# Reading an antibody interface on a UPF0033 protein

Let us begin with a tyrosine. It sat at the end of a helix in our target, a UPF0033 domain-containing protein from Betaproteobacteria, and in the starting model both chains of an antibody Fv closed around it.

Target, possibly a single domain of the protein: MSENPIEVELDAIGQKCPMPLLSTKKALRNIEKGQILKIIATDKNAVKDLKAFCEYTDHEFIDDRSENETFIIRILKG

Starting design: VH: EVQLVESGGGLVQPGGSLRLSCAASGFTLSDYFIHWVRQAPGKGLEWVAYIRAKKGRIDYADSVKGRFTISADTSKNTAYLQMNSLRAEDTAVYYCSRLPVPDDGYGGMDYWGQGTLVTVSS VL: DIQMTQSPSSLSASVGDRVTITCRASQAVHKNLAWYQQKPGKAPKLLIYAASSLQSGVPSRFSGSGSGTDFTLTISSLQPEDFATYYCQSHFYSVTFGQGTKVEIK

This is the structural model for those sequences.
């Protein structure tokens, strides 16, 4: 059986609170445990909201970075 | 049947120490967040600490950081709260509760113990 | 740091009244909001989680609504057994309880 890709990308550019969080939850339901979801967002609140979300789930917040007012966020599906 | 039972409360002098236990039955403790929540006489609920043993996640309220230590022994299905340098304002009924781990992170504390009274008095 | 402010701090109502309690978070907690009932001498009991989801075994006269910062617990027809103190709670950024609302039956 072929394996799913290690990393799946979610485009959340232009989405405002609470949409990046809602989109991330939907995307996480559609990937397998052990895969990484890479979220590309422009809402300044996305990083803190996704950190807070991960804390009370089995998902793991891996890292984040900024590029030209864009936030790149990676979450390990737990 | 899910059950949480607190024990270890009692009378202690300021500066003293006490260890509380939260014995869980009917579920695997490490699959849940275990919280300690206290209530001073006539007052509201105040969160103290949590542990997510399976993930090694622990956090404390600012009012108890450095004085209290939460831990779990998964082989005994029991969580503990070690309370050091106790103060009069730590006087309360201490409850343990569990918090489910849903995918959306929006659980509620669905089961609570009966509470154990800690009195810190000279 | 999240502060949870309940309103009112206490109220008196008659059996059959509709009772509304509000909870305001100092920052958006989305739908991370639970309601608990506590009777004197007893541990709290979960009523509502995820802002509006009714916990199993809780009577349907209890309902929750809201998202973001403003939340409401409603008891559609107050019963004698609903005499209690009610707390809201969130754990989105920090684990915080509201100060409580005491409901007294006339």
């Amino acid at each position: 059986m072929s394996e799913n890709p290690i990393e799946v990308e979610l485009d959340a550019i232009g989405q405002k609170c609470p949409m990046p969080l809602l989109s991330t939850k939907k995307a996480l339901r559609n990937i397998e445990k052990g895969q990484i979801l890479k979220i590309i967002a422009t809402d300044k609140n996305a990083v803190k909201d996704l950190k807070a979300f991960c804390e009370y789930t089995d998902h793991e917040f891996i890292d984040d970075r900024s590029e030209n007012e864009t936030f790149i966020i990676r979450i390990l599906k737990g | 049947e899910v059950q949480l039972v607190e024990s270890g409360g009692g009378l202690v002098q300021p500066g003293g120490s006490l260890r509380l236990s939260c014995a869980a039955s009917g579920f695997t403790l490490s699959d849940y967040f275990i919280h300690w929540v206290r209530q001073a006489p006539g007052k509201g609920l105040e969160w103290v600490a949590y542990i997510r043993a399976k993930k090694g996640r622990i956090d404390y309220a600012d009012s108890v950081k450095g004085r209290f230590t939460i831990s779990a022994d998964t082989s005994k299905n029991t969580a503990y709260l070690q309370m050091n340098s106790l103060r009069a304002e730590d006087t309360a009924v201490y409850y343990c509760s569990r918090l489910p781990v849903p995918d959306d992170g929006y659980g509620g504390m669905d089961y609570w113990g009966q509470g154990t009274l800690v009195t810190v008095s000279s | 740091d999240i502060q949870m402010t309940q309103s009112p701090s206490s109220l008196s109502a008659s059996v059959g009244d509709r009772v509304t309690i509000t909870c305001r978070a100092s920052q958006a907690v989305h739908k991370n909001l639970a309601w608990y009932q506590q009777k004197p001498g007893k541990a709290p009991k979960l009523l509502i989680y995820a802002a509006s989801s009714l916990q199993s075994g809780v009577p349907s006269r209890f309902s929750g609504s809201g998202s973001g910062t403003d939340f409401t617990l409603t008891i559609s027809s107050l019963q004698p057994e609903d005499f209690a103190t009610y707390y809201c709670q969130s754990h989105f950024y920090s684990v915080t309880f509201g100060q409580g609302t005491k409901v007294e039956i006339k």

Numbering runs sequentially along each chain, with no antibody scheme. That tyrosine was the target's Y56. Heavy-chain CDR-H2 faced the nearby acids E55, D58 and E60, while the light chain lay against the helix around K48, D49 and A52. Every structure and every effect on binding you will meet was computed, and none was measured.

## 1. Light-chain F92→K

This CDR-L3 phenylalanine rested against target L21, D49, A52 and F53. Under F92→K, predicted affinity moved downward. The lysine formed a salt bridge with D49, but the ring's packing vanished, as did light-chain Q27's hydrogen bond to target K48. A charge pair was probably poor payment for uncovering a largely hydrophobic patch.

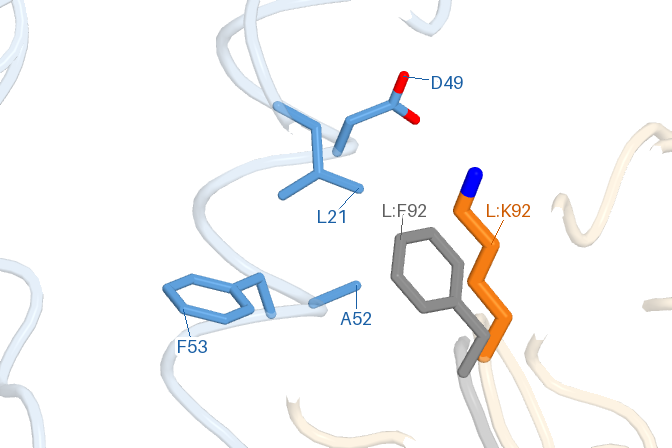
Light-chain F92→K beside target L21, D49, A52 and F53, with the old side chain gray, the new one orange and target residues blue. The close-ups each come from a single predicted structure, whose polar contacts are dashed; only those that persist from model to model count as bonds in the text.

## 2. Heavy-chain R52→Y

In CDR-H2, R52 made a salt bridge with target D58. For R52→Y, predicted binding was higher, and this became the best design so far. The tyrosine hydrogen-bonded to D58, and heavy-chain K54 picked up the salt bridge. The loop seems to have gained a polar contact while keeping its charge pairing.

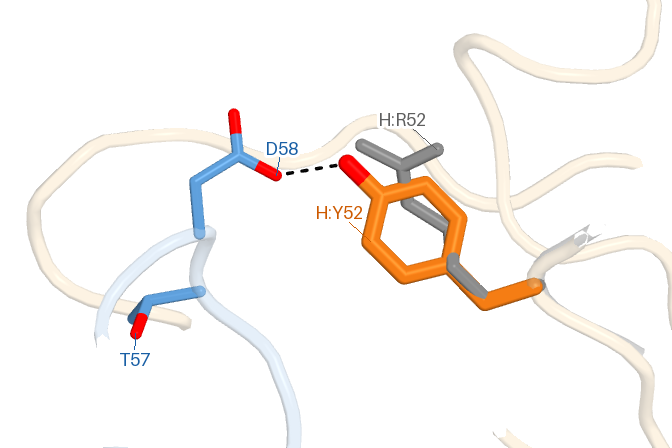
Heavy-chain R52→Y beside target T57 and D58.

## 3. Heavy-chain R57→D

Also in CDR-H2, R57 hydrogen-bonded to the target backbone at C54, E55, T57 and H59, lay against E55 and paired with E60. R57→D sharply weakened predicted binding. The variant could not be placed reliably on the target. Presumably a short acid could not donate those hydrogen bonds and was repelled by the acids nearby.

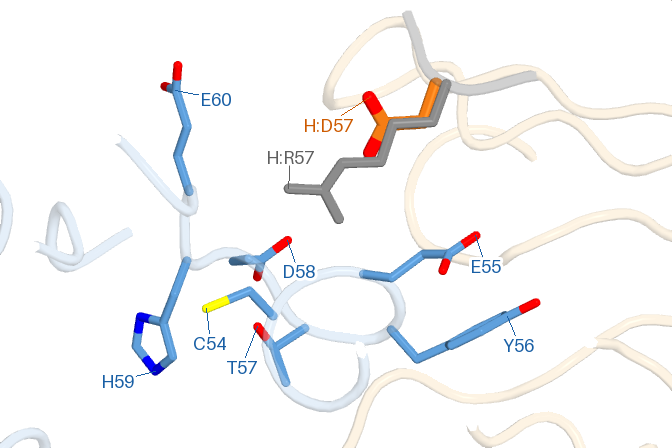
Heavy-chain R57→D with the target stretch from C54 to E60.

## 4. Heavy-chain R57→Y

Here tyrosine replaced the same arginine, with its hold on the target backbone and E60. The modelled association was strongly disfavored relative to the best design so far. Again no dependable structure of the complex emerged. Since tyrosine is neutral, repulsion could not be the whole story; arginine's positive charge and fan of hydrogen-bond donors probably mattered in themselves.

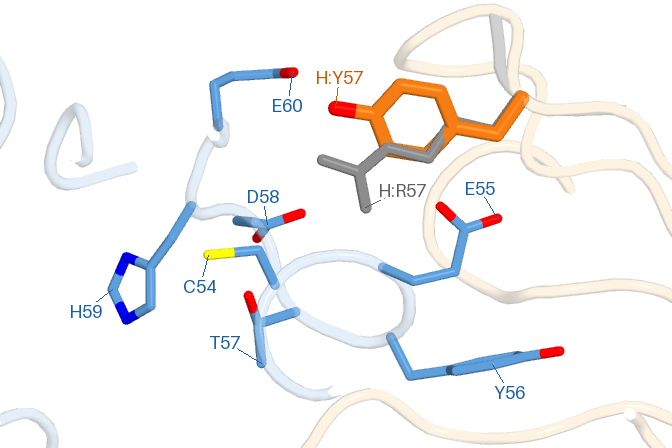
Heavy-chain R57→Y, laid onto the earlier design's pose, with target C54 through E60.

## 5. Heavy-chain K55→N + heavy-chain L99→N + light-chain Y93→H

K55 in CDR-H2 held target D58 and E60, L99 in CDR-H3 leaned on Y56, and Y93 in CDR-L3 covered K48 and A52 while hydrogen-bonding to D49. In sum, this was a large predicted setback. N55 let go, N99 only grazed Y56, and H93 kept the packing without the hydrogen bond. Heavy-chain R57 also lost E60. With losses so widespread, we cannot blame any single mutation.

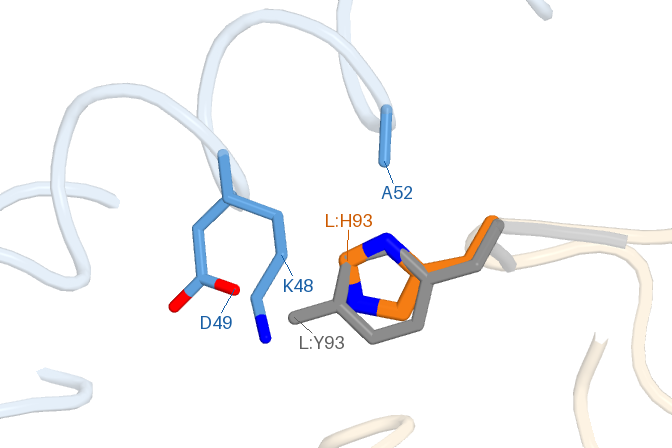
Light-chain Y93→H beside target K48, D49 and A52.

## 6. Heavy-chain Y50→Q + Y52→E + R57→N

In CDR-H2, Y50 hydrogen-bonded to target E55 and touched Y56, Y52 bonded to D58, and R57 gripped the end of the helix. Under these mutations, computed affinity fell steeply. The binding arrangement was too uncertain to read. Removing the arginine might have sufficed, though a glutamate facing D58 was unlikely to help.

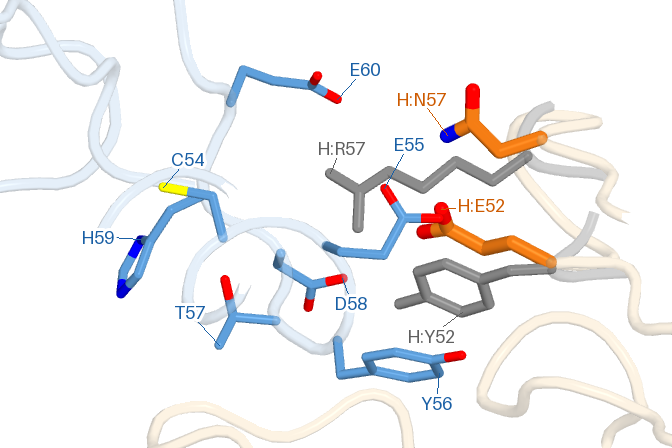
Heavy-chain R57→N and Y52→E, laid onto the earlier design's pose, with target C54 through E60.

## 7. Heavy-chain Y52→Q + P102→W + D103→G

Y52 hydrogen-bonded to target D58, while CDR-H3's P102 and D103 merely brushed the surface around T57. For this variant, predicted binding was much lower. Q52 made no lasting contact, and W102 and G103 stayed marginal. Heavy-chain K54 lost D58, and heavy-chain Y106 lost target K25, although heavy-chain D104 gained a salt bridge there. The weakened polar hold on D58 was one plausible cause.

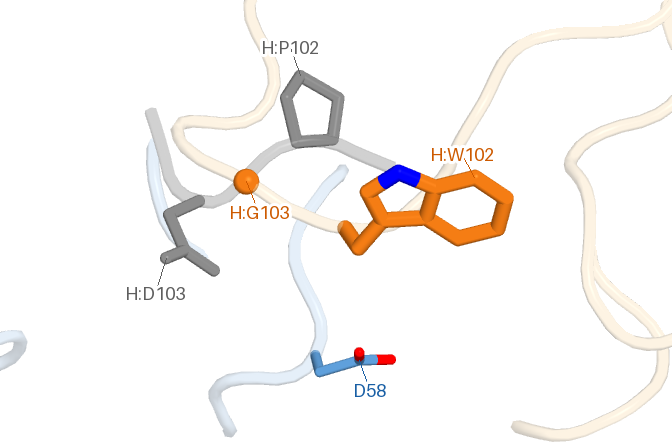
Heavy-chain D103→G and P102→W with target D58.

## 8. Heavy-chain P102→T + light-chain V29→I + light-chain K31→E

P102 skimmed target Y56 and T57, and neither CDR-L1 residue had a persistent contact. Together, the mutations strengthened predicted binding, giving a new best design so far. Yet T102 still only skimmed the surface, and I29 and E31 stayed clear of it. The contacts did not explain the gain. Loop shape or overall charge may have contributed, but no mutation was tested alone.

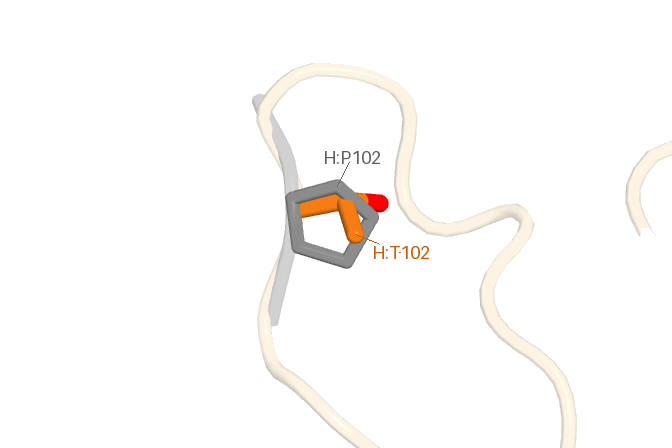
Heavy-chain P102→T, with no target residue near enough to draw.

## 9. Light-chain S53→T

This CDR-L2 serine had no regular partner on the target. With S53→T, the modelled association was on par with the best design so far, so the mutation was not kept. Threonine found no partner either, as we might expect for a conservative swap away from the interface.

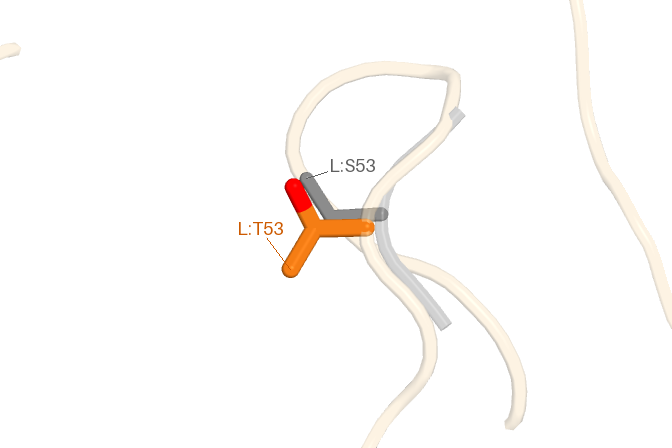
Light-chain S53→T, with no target residue within drawing range.

## 10. Heavy-chain A53→P

A53 sat in CDR-H2 without engaging the target itself. The prediction for A53→P was a neutral change, and alanine stayed. Proline made no contact either, and the loop apparently tolerated its stiffer backbone.

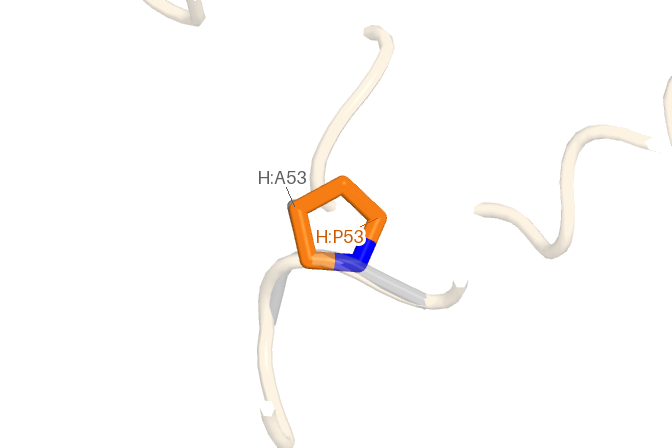
Heavy-chain A53→P, with no target residue close enough to show.

## 11. Heavy-chain D103→F

D103 in CDR-H3 lightly touched target F53 and T57. Under D103→F, predicted affinity hardly moved, and the mutation was set aside. The ring did settle against target L28, R29 and H59, but light-chain H30 lost its hydrogen bond to D49. Perhaps these cancelled; extra contact alone did not guarantee a gain.

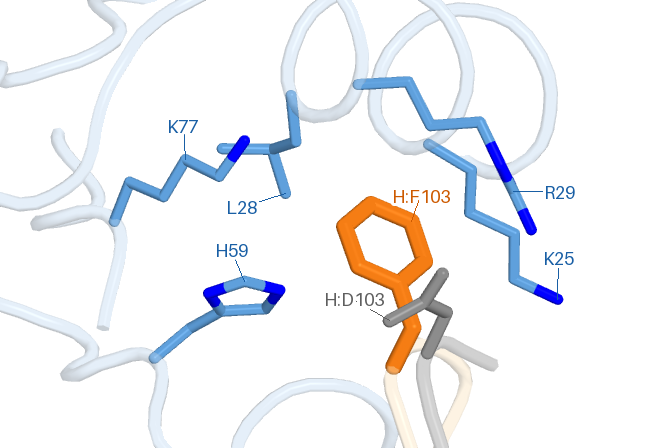
Heavy-chain D103→F among target K25, L28, R29, H59 and K77.

## 12. Light-chain Y93→N

Y93 lay across target K48, D49 and A52 and hydrogen-bonded to D49. For Y93→N, computed binding was lower. Asparagine only grazed K48 and A52, and the hydrogen bond was gone. Polarity was apparently not enough: tyrosine offered both a broad ring and a hydroxyl that reached the acid.

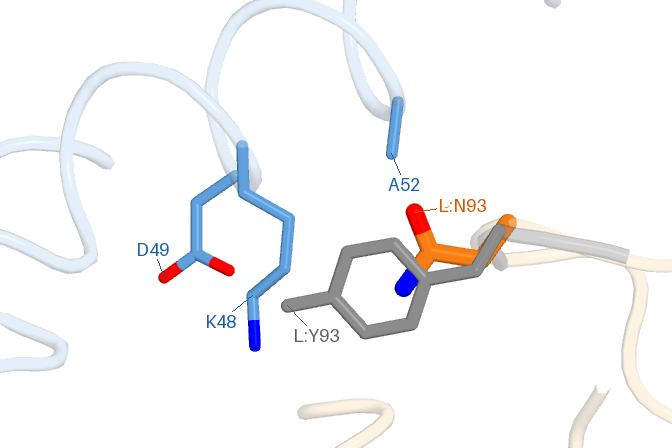
Light-chain Y93→N beside target K48, D49 and A52.

## 13. Heavy-chain F33→G + heavy-chain K55→R + light-chain Y93→S

F33 in CDR-H1 pressed on target Y56, K55 held D58 and E60, and Y93 covered the helix around D49. The combination weakened predicted binding. R55 kept the backbone bond to D58 and moved its salt bridge from E60 to D58. G33 lost Y56, S93 scarcely reached A52, and heavy-chain Y50 released E55. Losing the rings was the likelier cost, though the mutations were not separated.

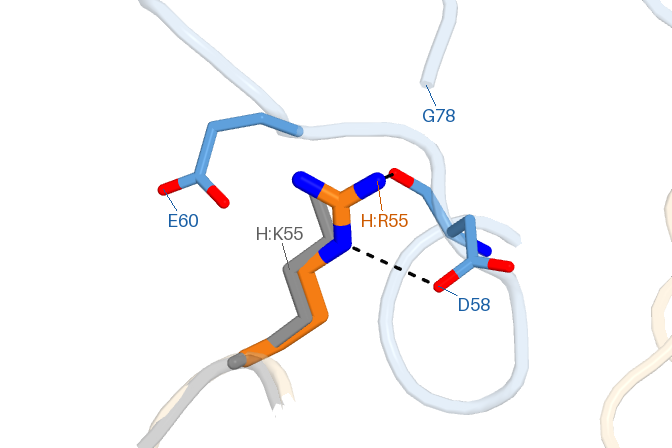
Heavy-chain K55→R beside target D58, E60 and G78.

## 14. Heavy-chain F33→L + Y50→K + R57→I

F33 and Y50 flanked target Y56, Y50 also bonded to E55, and R57 held the backbone and E60. This variant's modelled association was disfavored relative to the best design so far. L33 still touched Y56, K50 paired with E55 and bonded to Y56, and I57 rested on E55. Notice that heavy-chain K55 left D58 and E60 to take over the backbone bonds at C54, T57 and H59. That may be why losing R57 cost less here than before.

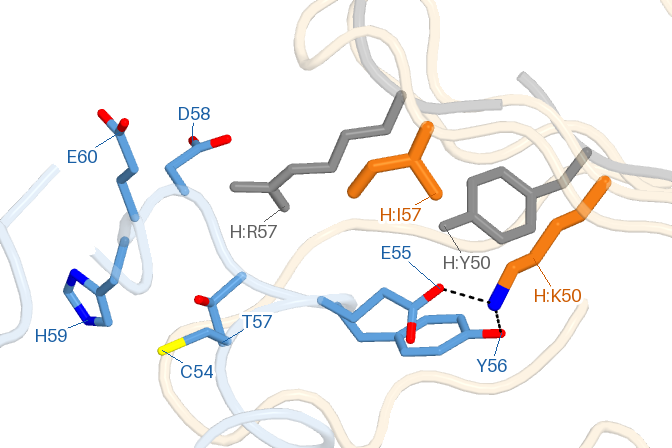
Heavy-chain R57→I and Y50→K with target C54 through E60.

## 15. Heavy-chain Y106→W

Y106 in CDR-H3 hydrogen-bonded to target K25. Y106→W came out as a neutral change in the prediction and was not carried forward. Tryptophan lost that bond and only brushed target L21 and K25, suggesting that the bond contributed little.

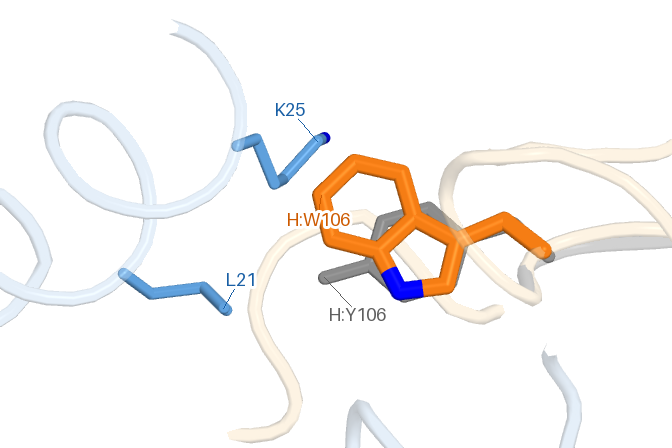
Heavy-chain Y106→W beside target L21 and K25.

## 16. Heavy-chain K55→N + heavy-chain G105→I + light-chain H91→I

K55 engaged target D58 and E60, G105 in CDR-H3 skirted Y56 and T57, and H91 in CDR-L3 leaned on Y56. Under these mutations, predicted affinity dropped a long way. I91 preserved its packing, but N55 and I105 had no stable contacts. As in variant 5, which also carried K55→N, heavy-chain R57 lost E60. That repetition pointed toward the missing lysine without proving it responsible.

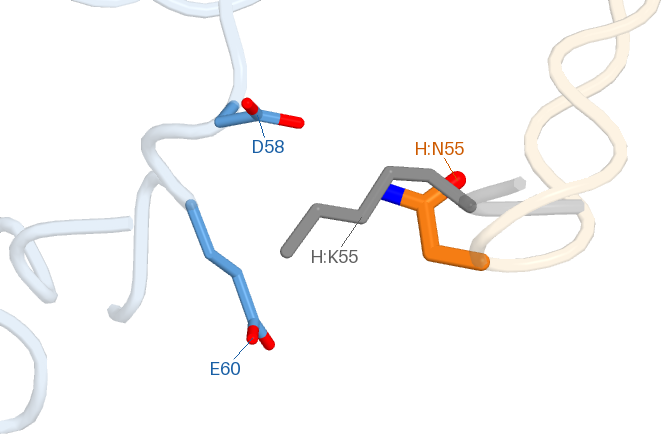
Heavy-chain K55→N beside target D58 and E60.

## 17. Heavy-chain Y50→R + Y52→R + G105→R

The tyrosines hydrogen-bonded to target E55 and D58, Y50 also covered part of Y56, and G105 lay at the margin. For this variant, predicted binding was far lower. R50 and R52 formed salt bridges with E55 and D58, while R105 found no partner. However, heavy-chain K54 lost D58, and heavy-chain K55 lost its bonds to D58 and E60. Crowded positive charges may simply have competed for the same acids.

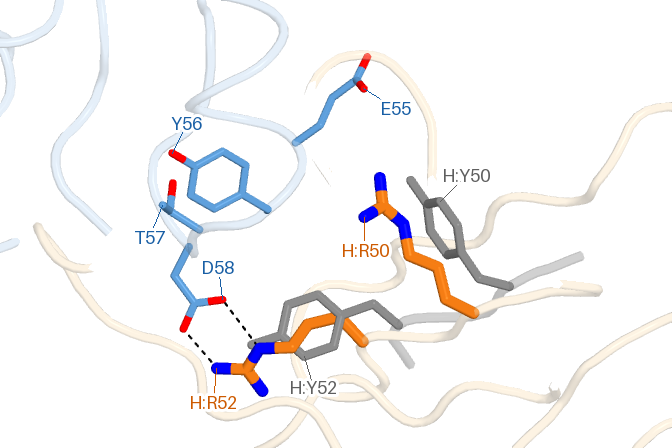
Heavy-chain Y50→R and Y52→R with target E55, Y56, T57 and D58.

## What this target wants

The best design overall was variant 8, carrying heavy-chain R52→Y + P102→T and light-chain V29→I + K31→E. It was predicted to bind far better than the start, with a confidently modelled interface.

Final design: VH: EVQLVESGGGLVQPGGSLRLSCAASGFTLSDYFIHWVRQAPGKGLEWVAYIYAKKGRIDYADSVKGRFTISADTSKNTAYLQMNSLRAEDTAVYYCSRLPVTDDGYGGMDYWGQGTLVTVSS VL: DIQMTQSPSSLSASVGDRVTITCRASQAIHENLAWYQQKPGKAPKLLIYAASSLQSGVPSRFSGSGSGTDFTLTISSLQPEDFATYYCQSHFYSVTFGQGTKVEIK

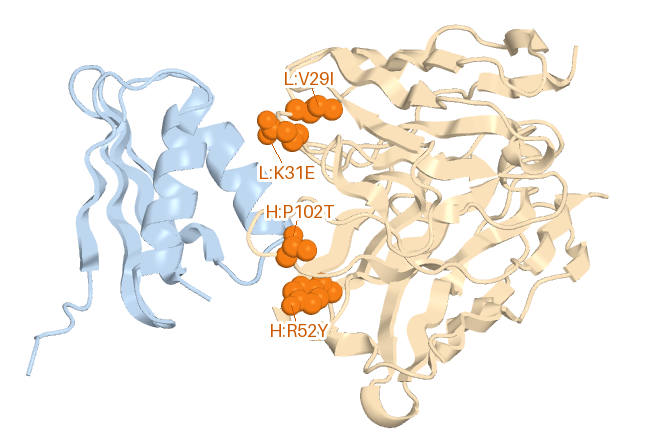
The whole final complex, with the target pale blue, the binder pale orange and side chains that differ from the start as orange spheres.

So what should you take away? Above all, the predictions favored arginine at heavy-chain 57, donating hydrogen bonds to the backbone where the target's helix ends and pairing with E60. Beside it they favored tyrosine at heavy-chain 52, with K54 sharing target D58. A long basic residue at heavy-chain 55 also looked useful, though it was only changed in combinations.

Target Y56 stayed enclosed by heavy-chain F33, Y50 and L99 and light-chain H91, which argued for hydrophobic or aromatic side chains there, although none was tested singly. Along the helix, the predictions preferred light-chain F92 over the patch around target A52 and light-chain Y93 reaching target D49. Heavy-chain 53, 103 and 106 and light-chain 53 tolerated the single swaps tried, without gain.

The predictions argued against replacing heavy-chain R57, trading those light-chain rings for lysine or small polar residues, and piling in arginines just because the site is acidic. They favored a few well-placed positive charges with aromatic packing around them.